Scientist: The surface this nanobody covers combines a largely hydrophobic patch on the target's helices with neighboring loops. The target is a helix-turn-helix domain protein from Sporomusaceae. Numbering runs sequentially along each chain, with no antibody scheme.

Target: MPETPSSNLPMTLKQASTEYFQGKVSYGKLRSMAKAGTLPVTKIGGRYFTCKDMLDEWFANQQIQSTSKAANQYGKLRVIGG

Starting nanobody: QVQLVESGGGLVQAGGSLRLSCAASGLDFDDSVSGWFRQAPGKEREFVAAIGLGVLLRYADSVKGRFTISRDNSKNTQYLQMNSLKPEDTAVYYCAAKPIRRYGDRGDYDYWGQGTQVTVSS

Computed backbone of the complex, before any changes:
Amino acid sequence: MPETPSSNLPMTLKQASTEYFQGKVSYGKLRSMAKAGTLPVTKIGGRYFTCKDMLDEWFANQQIQSTSKAANQYGKLRVIGG
Amino acid sequence: QVQLVESGGGLVQAGGSLRLSCAASGLDFDDSVSGWFRQAPGKEREFVAAIGLGVLLRYADSVKGRFTISRDNSKNTQYLQMNSLKPEDTAVYYCAAKPIRRYGDRGDYDYWGQGTQVTVSS
């Protein structure tokens, strides 16, 4: 089993808004994304927590590729433009 | 079904300006990373600009200072303001969007429009 690296200290969504996103993504937007499952969070006791390592990985994966060469590239290009 | 429809392309003299628009349906830009790419004849499609997530604002080096990407979420539309246009900016410009998916999902595909032609004459 691969060992999990040490995680960063947990952040609340308010801390993520101010410390990670530097006020440029509001708490309300982060909470909406956490509820939708699109933000990397752990829910403990009804509260959402995240950490820098999870956010860094998630953020890096949001980039649009110029070639669309994902595993199903053929079907993905045919979806564009309906 | 997702559609991205570009408009605003055309013929313009060098030094001039154009504003491209991309209206989306079936996809909400506010829940997406979106951007612009371009392809000139005989060249590979290249990145121009991207916007999303409040902090994501990126430009290709060749357009920095001349192009500005923006959004109007109430109209579900993104824009590319292109100033100080050069003949080398001539290309078909494509709107693209990647919906932010559930964390861990492997469904990693992008939506594209059909493109709008921009021609910059000297």

Colleague: Every structure and binding effect here is computed, not measured. Initially, the binder's CDR2 covers target F21, W58 and F59, while CDR1 forms salt bridges with target K29. Framework and CDR3 side chains gather around target I64.

Scientist: What does the first trial, D31E+L53F, do?

Colleague: It is predicted to leave binding about the same. In CDR1, E31 keeps the negative charge and the salt bridge to target K29. In CDR2, F53 still meets target W58 and F59 but trades Q62 for M33. The starting design remains the running best.

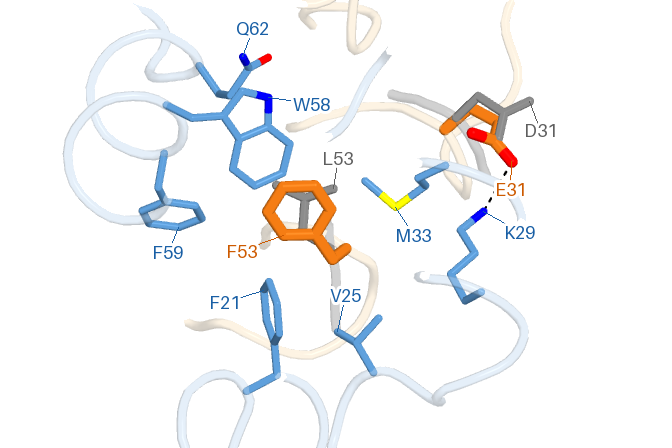
D31E+L53F near target K29, M33, W58 and F59, with old side chains gray, new ones orange and target residues blue. Here and below, any dashes link polar atoms that lie close in one sampled model; some don't hold up in repeat predictions, and the text doesn't count them.

Scientist: How about K98Y+D110Y in CDR3?

Colleague: The computed effect is neutral, so neither is kept. Y98 hydrogen-bonds to the backbone of target Q62, while Y110 leaves target I64 and only grazes residues from A71 onward. The binder shifts, bringing its F47 and A50 against target I64 as its A96 loses contact.

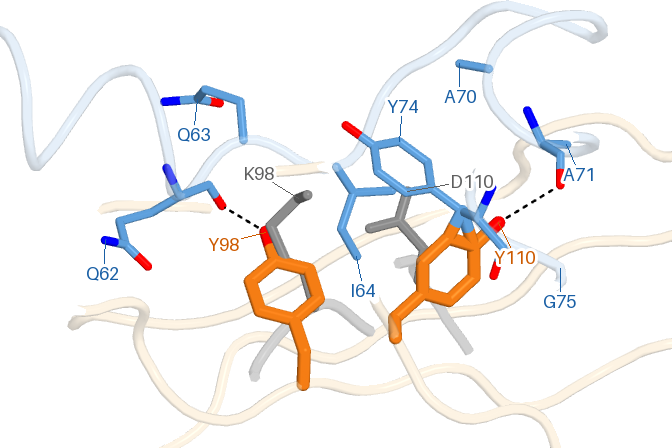
K98Y+D110Y beside target Q62, I64, A71 and Y74.

Scientist: And D31E+R58Q?

Colleague: That pair is predicted to impair binding and is dropped. CDR2's R58 hydrogen-bonds to target Q63, which a shorter glutamine might not reach. With D31E tolerated earlier, R58Q is the likelier cause, but the variant cannot be placed reliably.

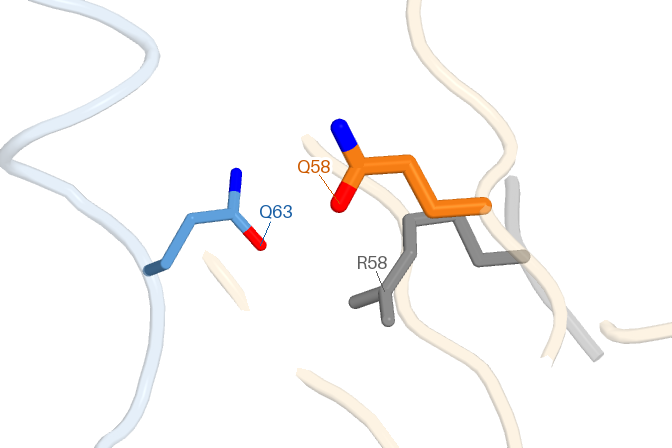
R58Q next to target Q63.

Scientist: What comes of R101F+Y109F in CDR3?

Colleague: It is computed to be unfavorable. In the running best, R101 only brushes target T38 and Y109 has no consistent partner. The variant's position is uncertain, so contacts do not explain the loss.

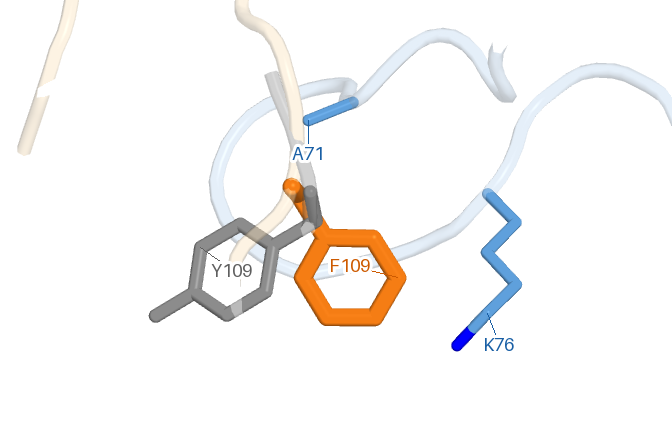
Y109F with target A71 and K76.

Scientist: And R101D+D110M, in the same loop?

Colleague: Predicted binding hardly moves, and the starting design stays. D101 uses its backbone to hydrogen-bond with target Q62. M110 lies against target I64 and S68 and pairs its backbone with those of K69 and A71. Binder A96 and K98 lose contacts, perhaps offsetting those gains.

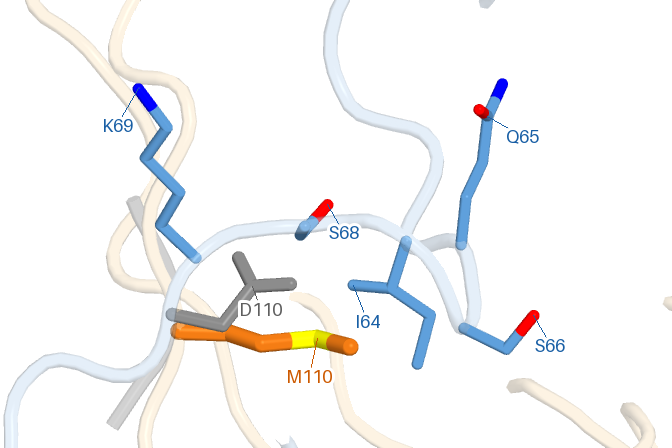
D110M alongside target I64, S68 and K69.

Scientist: What about K98R alone?

Colleague: It is predicted to improve binding and becomes the running best. The CDR3 lysine rests against target Q62, Q63 and I64. Arginine keeps the I64 contact and hydrogen-bonds to the backbones of both glutamines, probably because its guanidinium group can donate to several carbonyls at once. Binder R45 and R101 also gain backbone hydrogen bonds, to target S66 and Q62 respectively.

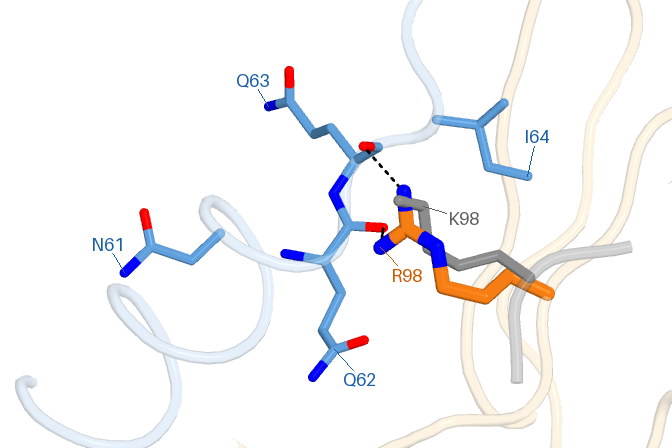
K98R beside target N61, Q62, Q63 and I64.

Scientist: Building on that, how does L56P+R98N fare?

Colleague: It is predicted to diminish binding sharply. CDR2's L56 contacts target F59, and proline could distort that loop, while asparagine seems too short to reproduce R98's hydrogen bonds. With no dependable arrangement for the variant, either could be responsible.

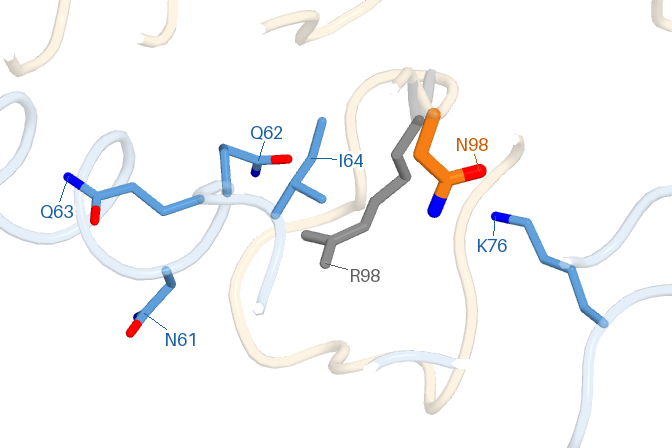
R98N with target Q62, Q63 and I64.

Scientist: What happens with V33I+R102T?

Colleague: No real change is predicted, so the running best stands. In CDR1, the larger I33 keeps target Q62 and exchanges I64 for F59, one hydrophobic partner for another. CDR3 position 102 skims target G37 and T38 with either side chain.

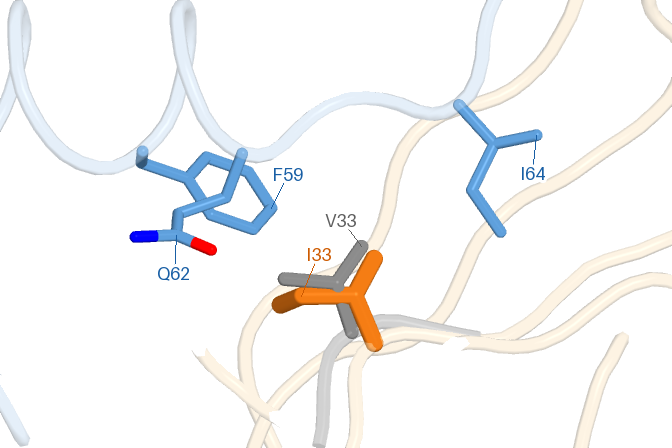
V33I among target F59, Q62 and I64.

Scientist: And V55N+I100V?

Colleague: This trial is computed to be about neutral and is not carried forward. In CDR2, N55 gives up valine's contacts with target F21 and K24, though binder L56 picks up K24, possibly compensating. In CDR3, the smaller V100 retains target T38 but loses W58.

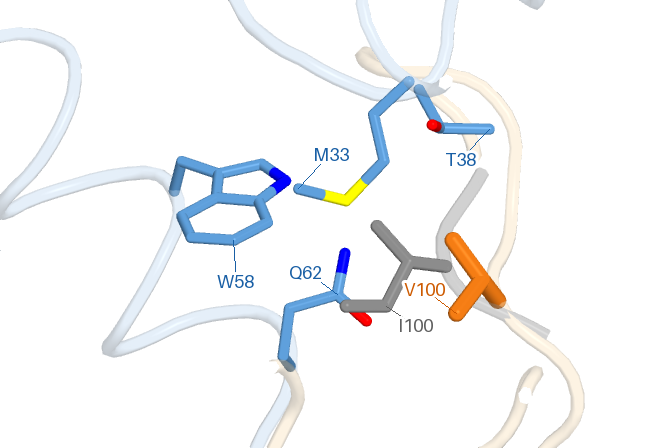
I100V near target M33, T38 and W58.

Scientist: What does R102W do?

Colleague: This CDR3 replacement is predicted to impair binding. Tryptophan settles against target T38, which arginine only grazes, so the contacts do not account for the result. Since threonine is tolerated alongside V33I, the bulky ring is a more plausible problem than the lost charge.

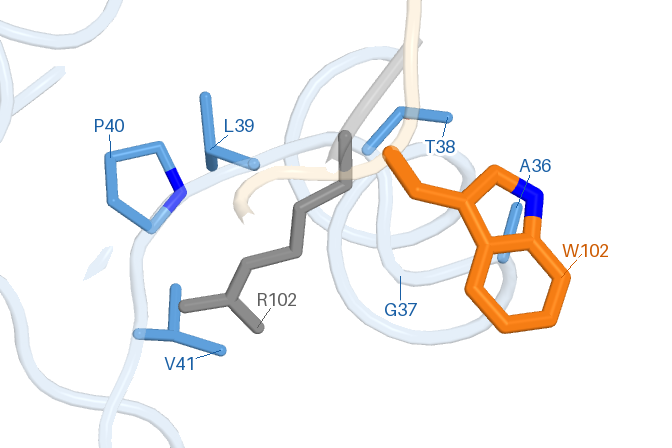
R102W by target A36, G37, T38 and P40.

Scientist: How about R58N+Y109F?

Colleague: The pair is computed to be unfavorable. In the running best, R58 now leans on target F59, and Y109 on target K69 and A71. Shortening one or removing the other's hydroxyl might matter, but the new contacts are too uncertain to tell.

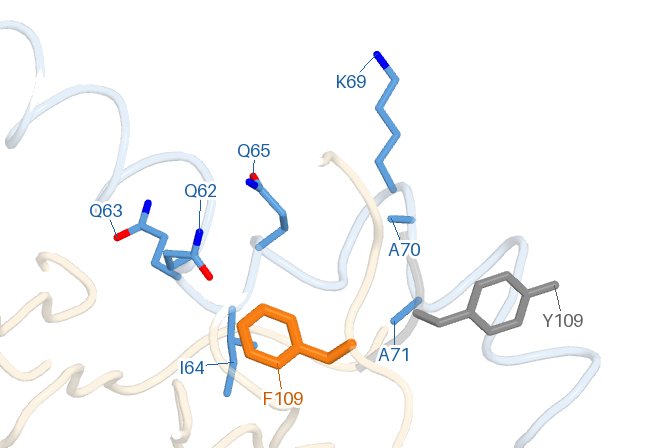
Y109F with target K69, A70 and A71.

Scientist: And R58Y+D110Y?

Colleague: It is predicted to impair binding severely, leaving no trustworthy placement. Besides R58's contact with target F59, much is at stake at D110, which now hydrogen-bonds to target S68 and pairs its backbone with K69 and A71. Yet D110Y is tolerated with K98Y, so any cost of that ring seems to depend on context.

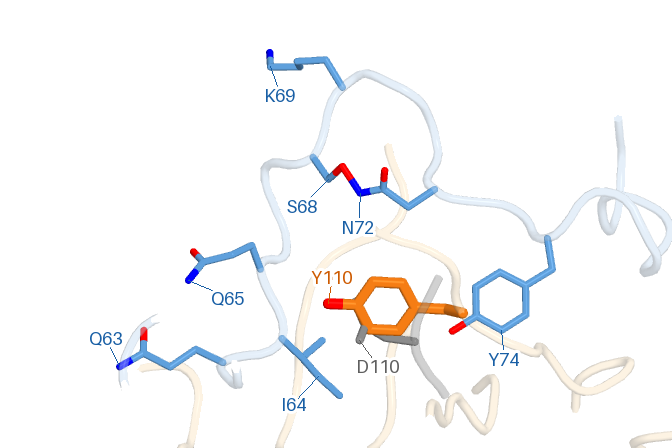
D110Y near target I64, S68 and K69.

Scientist: What is the result for G52Y+R98V?

Colleague: It is computed to be strongly unfavorable. CDR2's G52 scarcely reaches target F59, and a rigid tyrosine might crowd that space. Valine cannot supply R98's side-chain hydrogen bonds. Both explanations are inferences, as the variant has no reliable binding position.

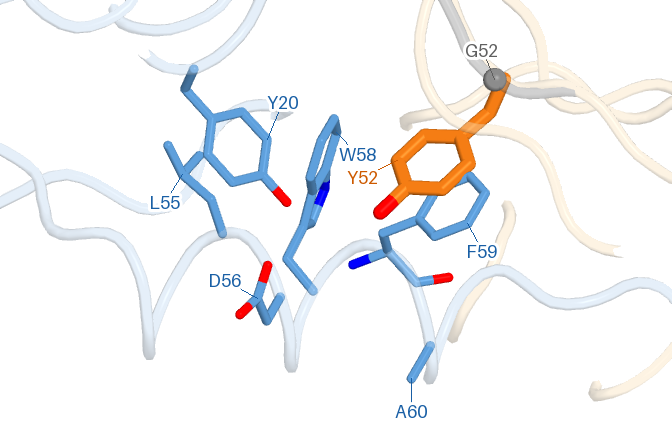
G52Y laid onto the earlier design's pose, near target Y20, W58 and F59.

Scientist: How does V55I+A96T turn out?

Colleague: It is predicted to diminish binding, so neither replacement is kept. In CDR2, I55 retains target F21 and K24 and adds F59, while CDR3's T96 sits against target I64 as alanine does. Elsewhere, binder R45 loses its backbone hydrogen bond to target S66, and binder W112 its hydrogen bond to target S68. The added bulk may disturb the framework's fit against that loop, though either replacement could be responsible.

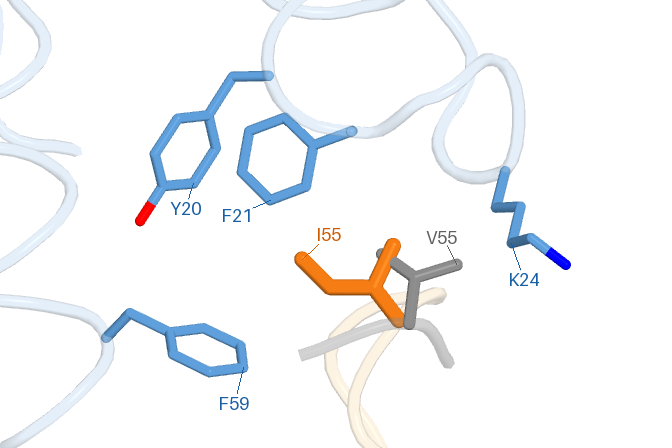
V55I near target Y20, F21, K24 and F59.

Scientist: And R58D+R98K?

Colleague: Together they are predicted to diminish binding greatly. Lysine reverses the earlier replacement at 98, and aspartate puts a short acid where arginine's long chain meets target F59, probably a poor match. The variant's own contacts are unclear.

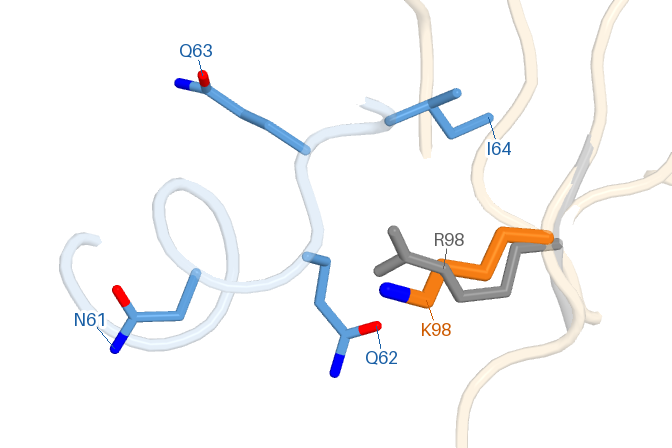
R98K laid onto the earlier design's pose, beside target Q62, Q63 and I64.

Scientist: What about G52L+D108E?

Colleague: It is predicted to boost binding substantially, and both replacements enter the running best. Where glycine has no side chain to offer, L52 nestles against target W58, F59 and Q62. In CDR3, E108 loses aspartate's backbone pairing with target K69. Binder R98 gains a hydrogen bond to target Q62 but leaves I64, and binder L53 leaves target W58. Leucine plausibly fills a hydrophobic gap that tyrosine may overfill, although no trial separates G52L from D108E.

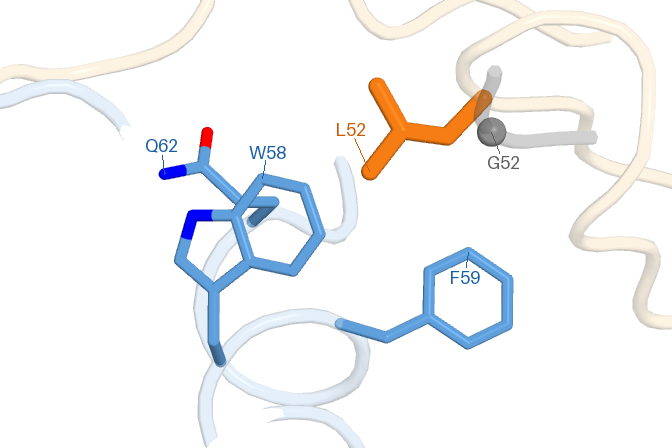
G52L beside target W58, F59 and Q62.

Scientist: What does L53Q do, one position along in CDR2?

Colleague: It is computed to be highly unfavorable. In the running best, L53 lies against target F21, V25 and M33, whereas glutamine only brushes target M33 and W58. A polar amide probably suits this nonpolar patch poorly, which also fits the earlier tolerance of phenylalanine alongside D31E. Leucine stays.

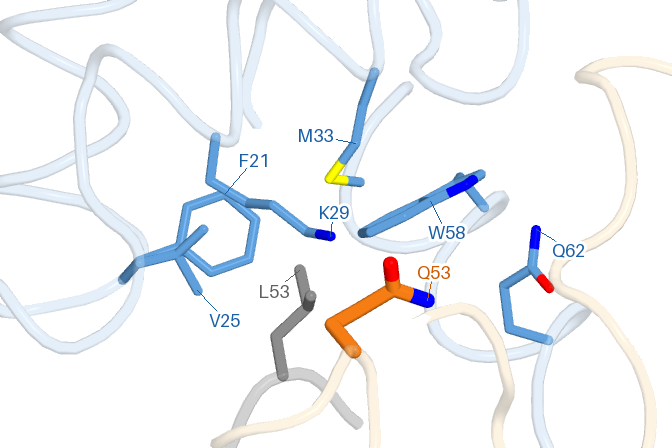
L53Q among target F21, V25, M33 and W58.

Scientist: And D30N in CDR1?

Colleague: It is predicted to impair binding and is set aside. D30 holds target K29 through both a salt bridge and a backbone hydrogen bond, while N30 hardly meets it. Binder L56 also loses target Y20, and binder I100 loses target T38, although a couple of contacts form elsewhere. Asparagine is nearly the same size as aspartate, so the missing negative charge is the likely cause.

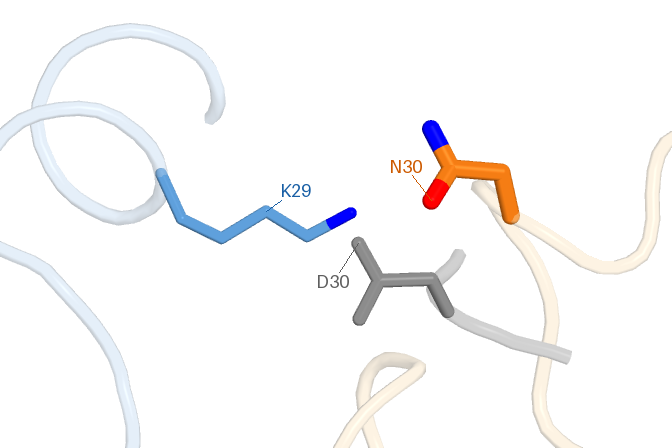
D30N next to target K29.

Scientist: Which design comes out best overall?

Colleague: The one carrying K98R+G52L+D108E. It is predicted to bind far better than the starting nanobody, and its interface is modelled with confidence.

Final nanobody: QVQLVESGGGLVQAGGSLRLSCAASGLDFDDSVSGWFRQAPGKEREFVAAILLGVLLRYADSVKGRFTISRDNSKNTQYLQMNSLKPEDTAVYYCAARPIRRYGDRGEYDYWGQGTQVTVSS

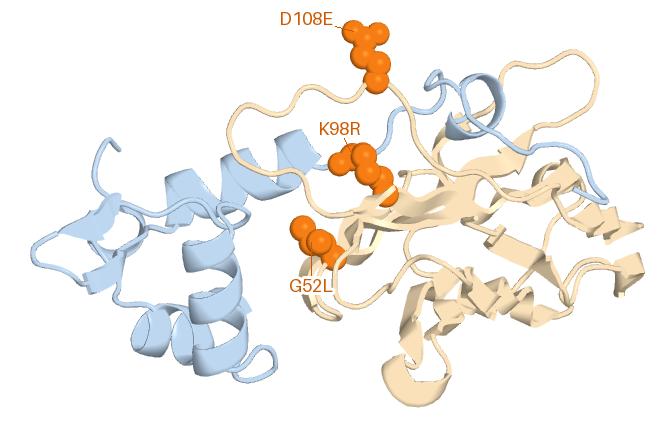
The whole final complex, with the target pale blue, the binder pale orange and the side chains of G52L, K98R and D108E as orange spheres.

Scientist: So what does this target want from a binder?

Colleague: The predictions favor a hydrophobic CDR2 with polar anchors around it. Leucine at binder position 52 covers target W58 and F59, though its gain comes together with D108E, and a nonpolar side chain at 53 suits target F21, V25 and M33. Arginine is favored over lysine at 98, where it hydrogen-bonds to target Q62, and an acid at 30 pairs with target K29. Binder F37, R45, D110 and W112 line the target stretch from I64 to A71 with packing and hydrogen bonds.

The predictions argue against a polar side chain at binder position 53, losing the charge at 30, or a bulky ring at 102. They also favor keeping binder R58 and R98: every variant that replaces either arginine is computed to be unfavorable, although each also carries a second replacement.